# Pairing a nanobody with an exposed β-strand

An exposed β-strand offers backbone hydrogen bonds to almost any strand that can line up beside it. The chemical problem is to hold that alignment with side chains that fit the neighbouring surface. Here the target is a secretion system C-terminal sorting domain-containing protein from a candidate division Zixibacteria bacterium.

Target sequence: MDSFLNTLNAQTTISYSLPKASLVTIDIYDLLGRKLETLVESNQEAGCYSVVWDAKDRSSGIYLCRIKAGEMSISRKMVLLK

Starting nanobody: QVQLVESGGGLVQVGGSLRLSCVVSGSTFSGAEIGWYRQAPGKRREMVADIGRGGALLYAGSVKGRFTISRDNAKKTSYLQMNNVKPEDTGVYYCRLVSGGDYWGQGTQVTVSS

Here is the predicted structure of the unmutated complex.
Amino acid sequence: MDSFLNTLNAQTTISYSLPKASLVTIDIYDLLGRKLETLVESNQEAGCYSVVWDAKDRSSGIYLCRIKAGEMSISRKMVLLK
Amino acid sequence: QVQLVESGGGLVQVGGSLRLSCVVSGSTFSGAEIGWYRQAPGKRREMVADIGRGGALLYAGSVKGRFTISRDNAKKTSYLQMNNVKPEDTGVYYCRLVSGGDYWGQGTQVTVSS
Repeated sequence: MDSFLNTLNAQTTISYSLPKASLVTIDIYDLLGRKLETLVESNQEAGCYSVVWDAKDRSSGIYLCRIKAGEMSISRKMVLLK
Repeated sequence: QVQLVESGGGLVQVGGSLRLSCVVSGSTFSGAEIGWYRQAPGKRREMVADIGRGGALLYAGSVKGRFTISRDNAKKTSYLQMNNVKPEDTGVYYCRLVSGGDYWGQGTQVTVSS
């Protein structure tokens, strides 16, 4: 599973690729570990995907994105600038 | 009782644009997940774009930058704006609603020609 982030203004793009069909969950957390929202929760076929998070109602700052696909999990920091 | 009615499909030239609409009735629309899938001849139905419950936009990599999904909650309608279309975009496009259940429209044909 590969992923990368692109953050600009109140939107951020999370790109990832799946080598095989997986149940994908993408969650956003604050720095205290509280889950703020779930962006994706669905079965996805192998392929490439992009998620755009529109964080209009969130304060500027640092957030954590957790991507789970089957057994694999990866977390990335995201910086929201407003 | 829940109905999803797609429209806007048809013939479009390579590089052209087309806007699909999906009108939802009989279900709560605001805050529900709404998405677009497509199926080309001989291929599996694949996700094209989706708006999650929280408003996050999900795109298949093959359409990122060319297609835009949106919604109008007042009209209970989702749109798929297809720009710079390619032959591989040809297929039947389905609207999907997840709102207390998993609901699908009957689909609208999009054919990209040179």

Every structure and binding effect here is computed, not measured. Numbering is sequential along each chain and follows no antibody scheme.

The binder's L57, Y59 and G61 pair backbone to backbone with the target's V52, S50 and C48, respectively. Among the binder's side chains, A56 rests on target L39, L58 on V40 and Y49, Y59 on V52, M47 on Y49, and K64 on S50. Binder R44 forms a salt bridge with target E45. Replacements are always in the binder, and each mutant is built on the current lead, initially this design.

## The CDR2 strand

With R53N and L57F, computed binding goes down. Binder R53 only grazes target E41, whereas L57 bonds to the backbone of target V52. Phenylalanine could keep that bond, but the mutant has no reliable placement, leaving the cause unclear.

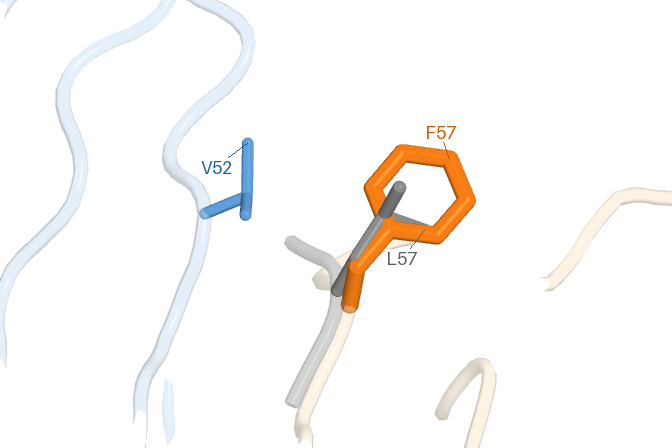
L57F beside target V52, with the old side chain gray, the new one orange and the target's residues blue. Each close-up shows one of several predicted models, with close polar atoms joined by dashes; the text follows the consensus of the predictions, so the two can differ.

The L58Q and Y59R mutant scores below the current lead. Side chains that cover target V40, Y49 and V52 give way to an amide and a charge, and no dependable complex emerges. Poorer cover of that nonpolar surface is a plausible reason.

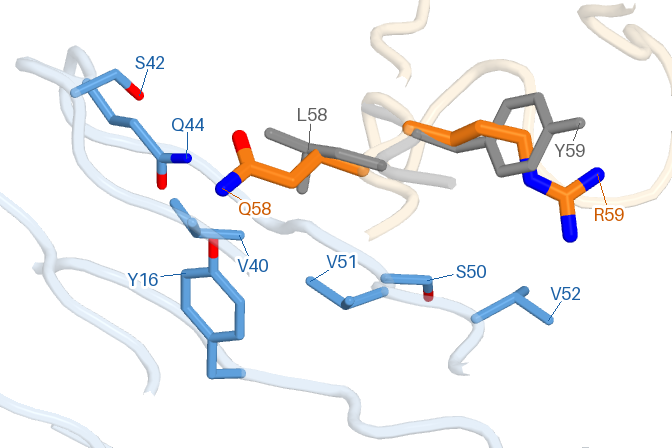
L58Q and Y59R, laid onto the earlier pose, near target V40, S50 and V52.

Predicted binding is weaker with A56D and L57Q, and the docking becomes uncertain. In the old arrangement, aspartate would bring a charge to where alanine's methyl meets target L39. That may be costly, but glutamine also changes the residue paired with target V52.

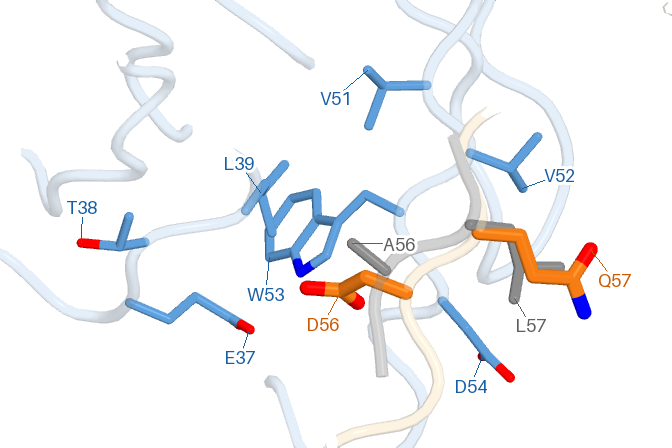
A56D and L57Q, laid onto the earlier pose, near target L39 and V52.

Combining R53Y, G54N, L57I and Y59R sends computed binding down. Binder positions 53 and 54 merely brush target E41 and E37, while 57 and 59 pair with the target strand. Without a settled pose, the effects at the rim and centre cannot be traced.

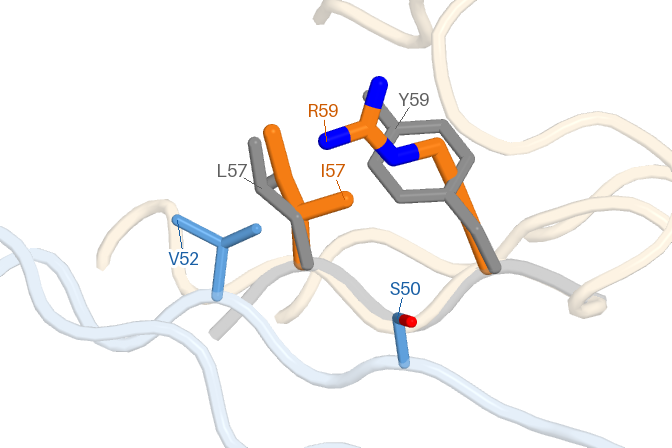
Y59R and L57I, superimposed on the earlier pose, beside target S50 and V52.

A mutant carrying G54K, L57F, L58F and Y59I scores below the starting design, which remains the current lead. The residues facing target V40, Y49 and V52 stay hydrophobic, yet no clear binding mode appears. Shape may matter, as may the loss of a flexible glycine near target E37.

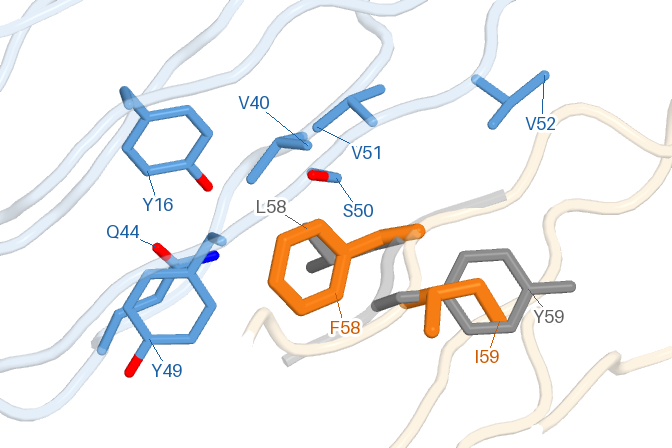
L58F and Y59I, laid onto the earlier pose, near target V40, Y49 and V52.

## CDR2 and the neighbouring loops

With A32P, G52F, Y59F and S99E, computed binding goes up sharply, and this mutant becomes the current lead. Binder G52 has no lasting contact, but F52 reaches target V40 and S42, while binder L58 gives up V40. F59 keeps tyrosine's backbone bond to target S50 and its packing against V52. Binder positions 32 and 99 have no steady partner before or after. The new packing is an attractive explanation, though no replacement is isolated.

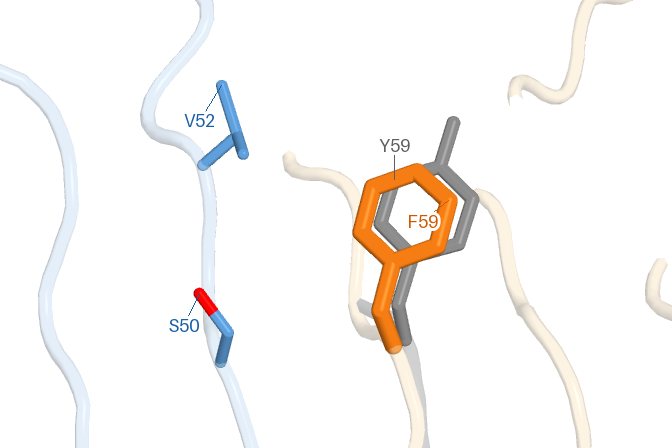
Y59F beside target S50 and V52.

F59I alone makes predicted binding much weaker. The ring lying against target V52 becomes a smaller, β-branched side chain, and the binder can no longer be placed reliably. In this background, isoleucine cannot stand in for phenylalanine.

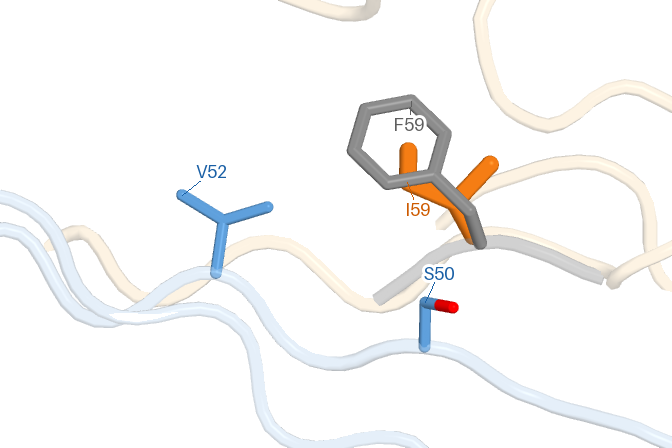
F59I with target S50 and V52.

The F52L, G55L, L58M and F59D mutant scores far below the current lead. It alters the side chains on target V40, Y49 and V52 at once and yields no credible complex. Aspartate beside valine is one suspect among several.

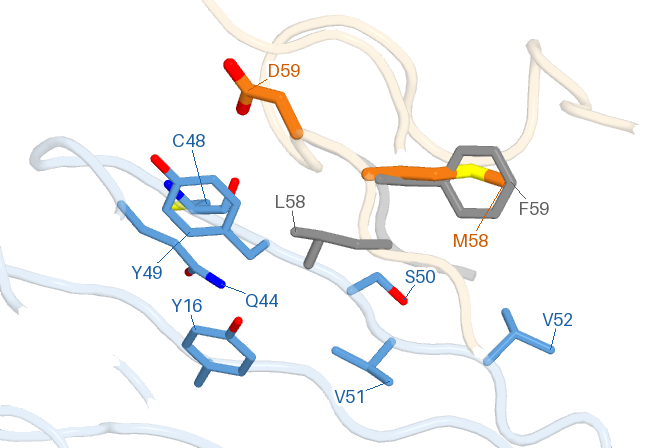
L58M and F59D, superimposed on the earlier pose, near target Y49, S50 and V52.

With F52M, predicted binding is stronger, and the replacement is carried forward. Methionine keeps the contact with target V40 and drops the one with S42. Its flexible chain may fit the valine better than a rigid ring does, so touching more residues need not mean a better fit.

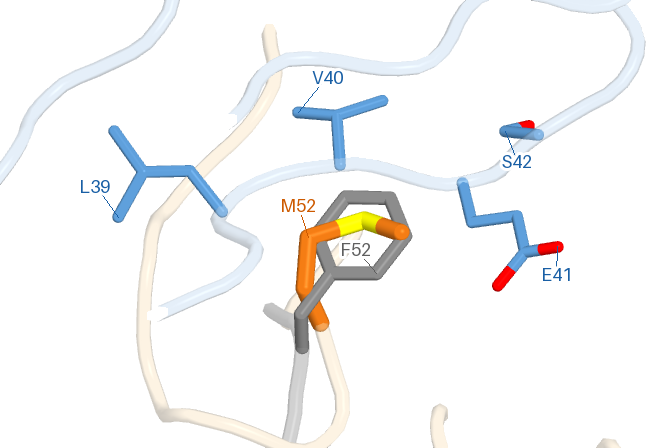
F52M near target L39, V40, E41 and S42.

M52N, A56Y, L57R and F59H together drive computed binding far down. Nonpolar side chains on target V40, L39 and V52 all become more polar, and position 56 grows considerably. The pose is unresolved, so poorer hydrophobic cover and crowding remain inferences.

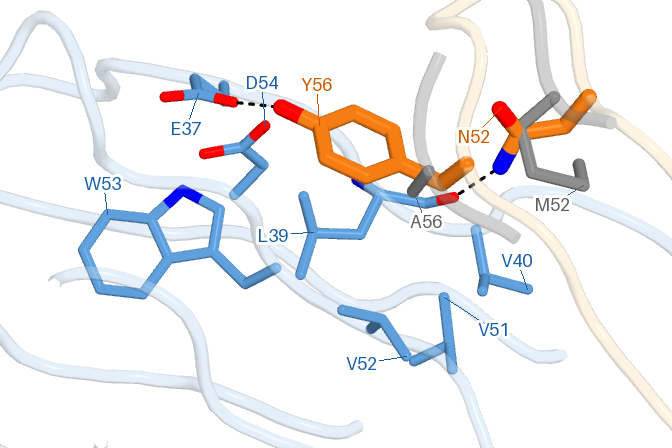
A56Y and M52N near target L39 and V40.

Predicted binding is much weaker for A56F, L57P, L58M and F59Y, with no trustworthy docking. Proline lacks an amide hydrogen and restricts the backbone, which probably disturbs pairing with target V52. The other replacements may contribute too.

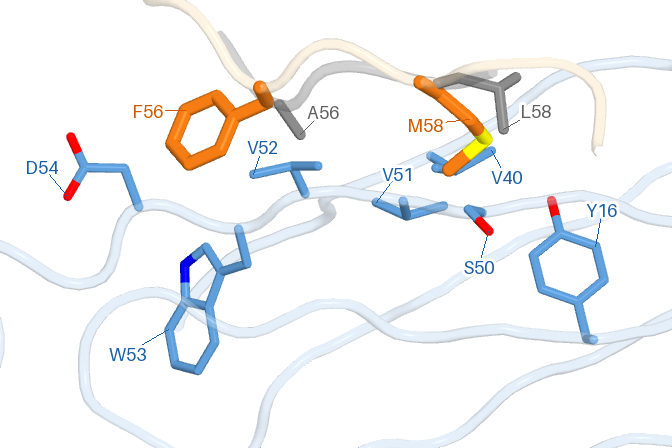
L58M and A56F, laid onto the earlier pose, near target V40, V51 and V52.

The mutant with M52G, F59Y, E99S and G100D scores far below the current lead. Glycine loses the contact with target V40, and Y59 keeps its backbone bond to target S50 but leaves V52. Neither CDR3 position engages the target steadily, before or after. Backbone pairing appears to need side-chain support.

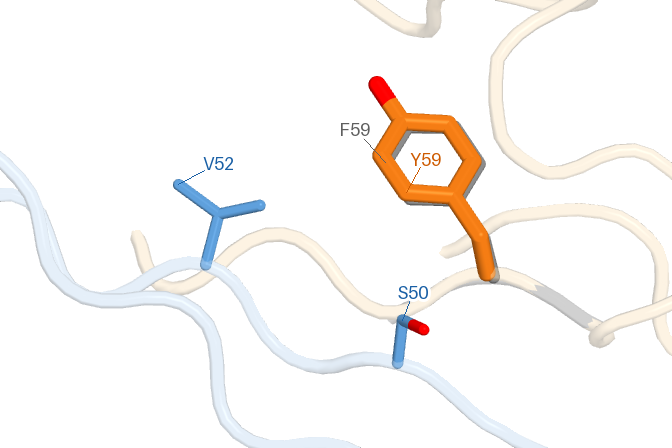
F59Y beside target S50 and V52.

With E33Q and F59I, computed binding goes up, giving a new current lead. I59 retains the backbone bond to target S50 without packing against V52. Binder L58 gains contact with target Q44, and binder K64 gains a hydrogen bond to target S50. Position 33 has no steady target contact in either form. The earlier F59I mutant has F52 and E33 where this one has M52 and Q33, so the background seems to matter, although the contacts do not show how.

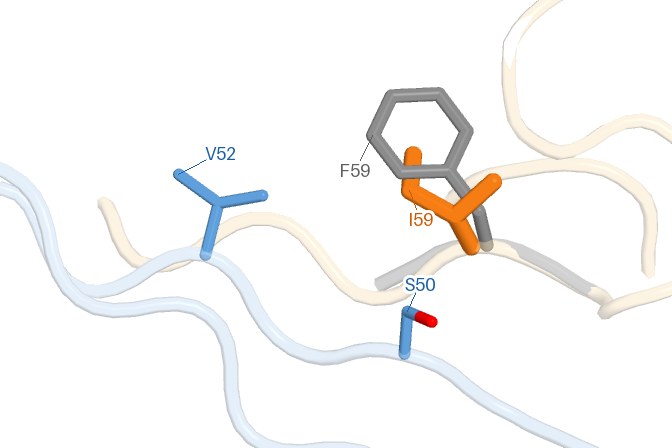
F59I alongside target S50 and V52.

## Around target Y49 and V52

M52F with L58N makes predicted binding much weaker and leaves the placement uncertain. The first undoes an earlier gain at target V40. The second puts a polar amide where leucine lies against target Q44 and Y49, and both may contribute.

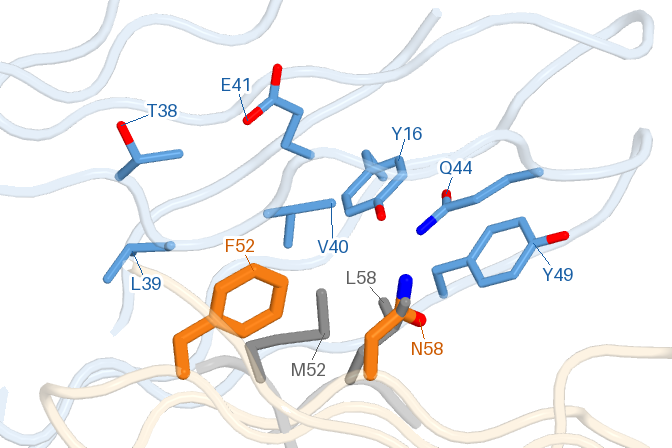
L58N and M52F near target V40, Q44 and Y49.

On its own, L58S scores far below the current lead. Serine is small and polar, probably unable to cover target Q44 and Y49 as leucine does, and no convincing complex is predicted. Here the loss can be assigned to position 58.

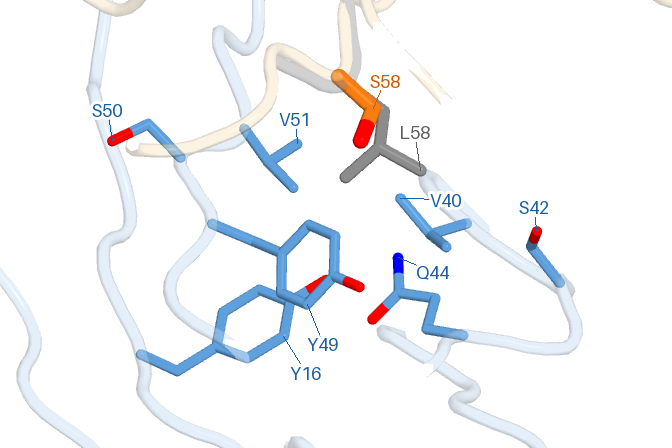
L58S, laid onto the earlier pose, near target V40, Q44 and Y49.

With S30A, I59Y, V98L and E99A, computed binding is essentially unchanged, and the current lead stays. Tyrosine restores packing against target V52, but binder L58 leaves target Q44, and binder K64 loses its hydrogen bonds to target S15 and S50. These changes may cancel. The other replaced positions make no persistent target contact.

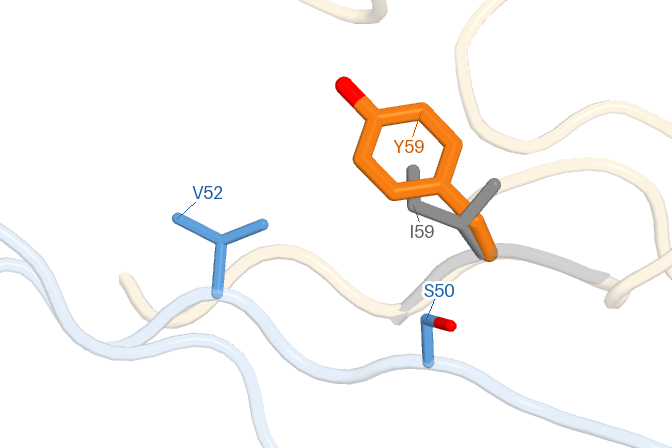
I59Y beside target S50 and V52.

A56S, L57R, L58R and I59V send computed binding down steeply. The binder adopts a different pose, in which positions 56, 57 and 59 lose their hold on target L39, V52 and S50. R58 leaves target Q44 and Y49 to hydrogen-bond with the backbone of T38 and L39, apparently a poor exchange for strand pairing.

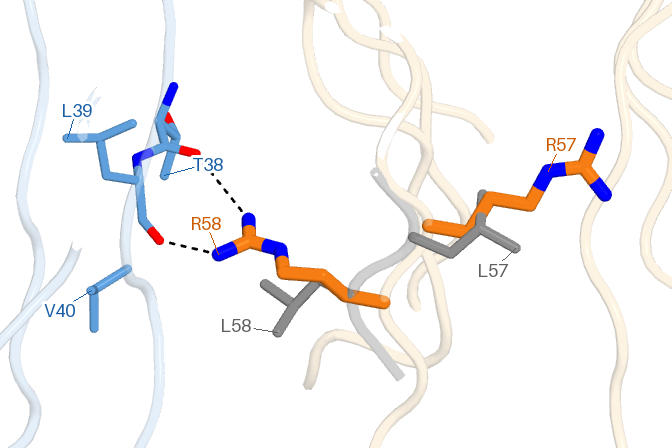
L58R and L57R, with the old binder laid onto the new pose, near target T38, L39 and V40.

## The whole interface

The best design carries A32P, E33Q, G52M, Y59I and S99E. Its predicted binding is far stronger than the starting design's, and its interface is modelled with confidence.

Final sequence: QVQLVESGGGLVQVGGSLRLSCVVSGSTFSGPQIGWYRQAPGKRREMVADIMRGGALLIAGSVKGRFTISRDNAKKTSYLQMNNVKPEDTGVYYCRLVEGGDYWGQGTQVTVSS

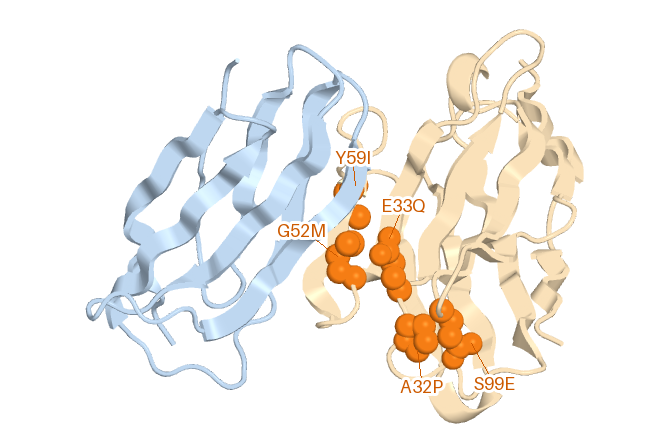
The final complex, with the target pale blue, the binder pale orange and side chains that differ from the start as orange spheres.

The predictions favor backbone pairing of binder positions 57, 59 and 61 with target V52, S50 and C48, supported by nonpolar side chains. Leucine at 58 covers target Q44 and Y49, and methionine at 52 suits target V40 better than phenylalanine does. Binder A56, L57 and M47 rest on target L39, V52 and Y49, while binder K64 hydrogen-bonds to target S15 and S50, though none of these is tested alone. Position 59 accepts phenylalanine, tyrosine or isoleucine, depending on the rest of the binder.

The predictions disfavor a small polar residue at 58. On the less direct evidence of combined replacements, they also disfavor glycine at 52, proline at 57 and charged side chains along positions 56 to 59.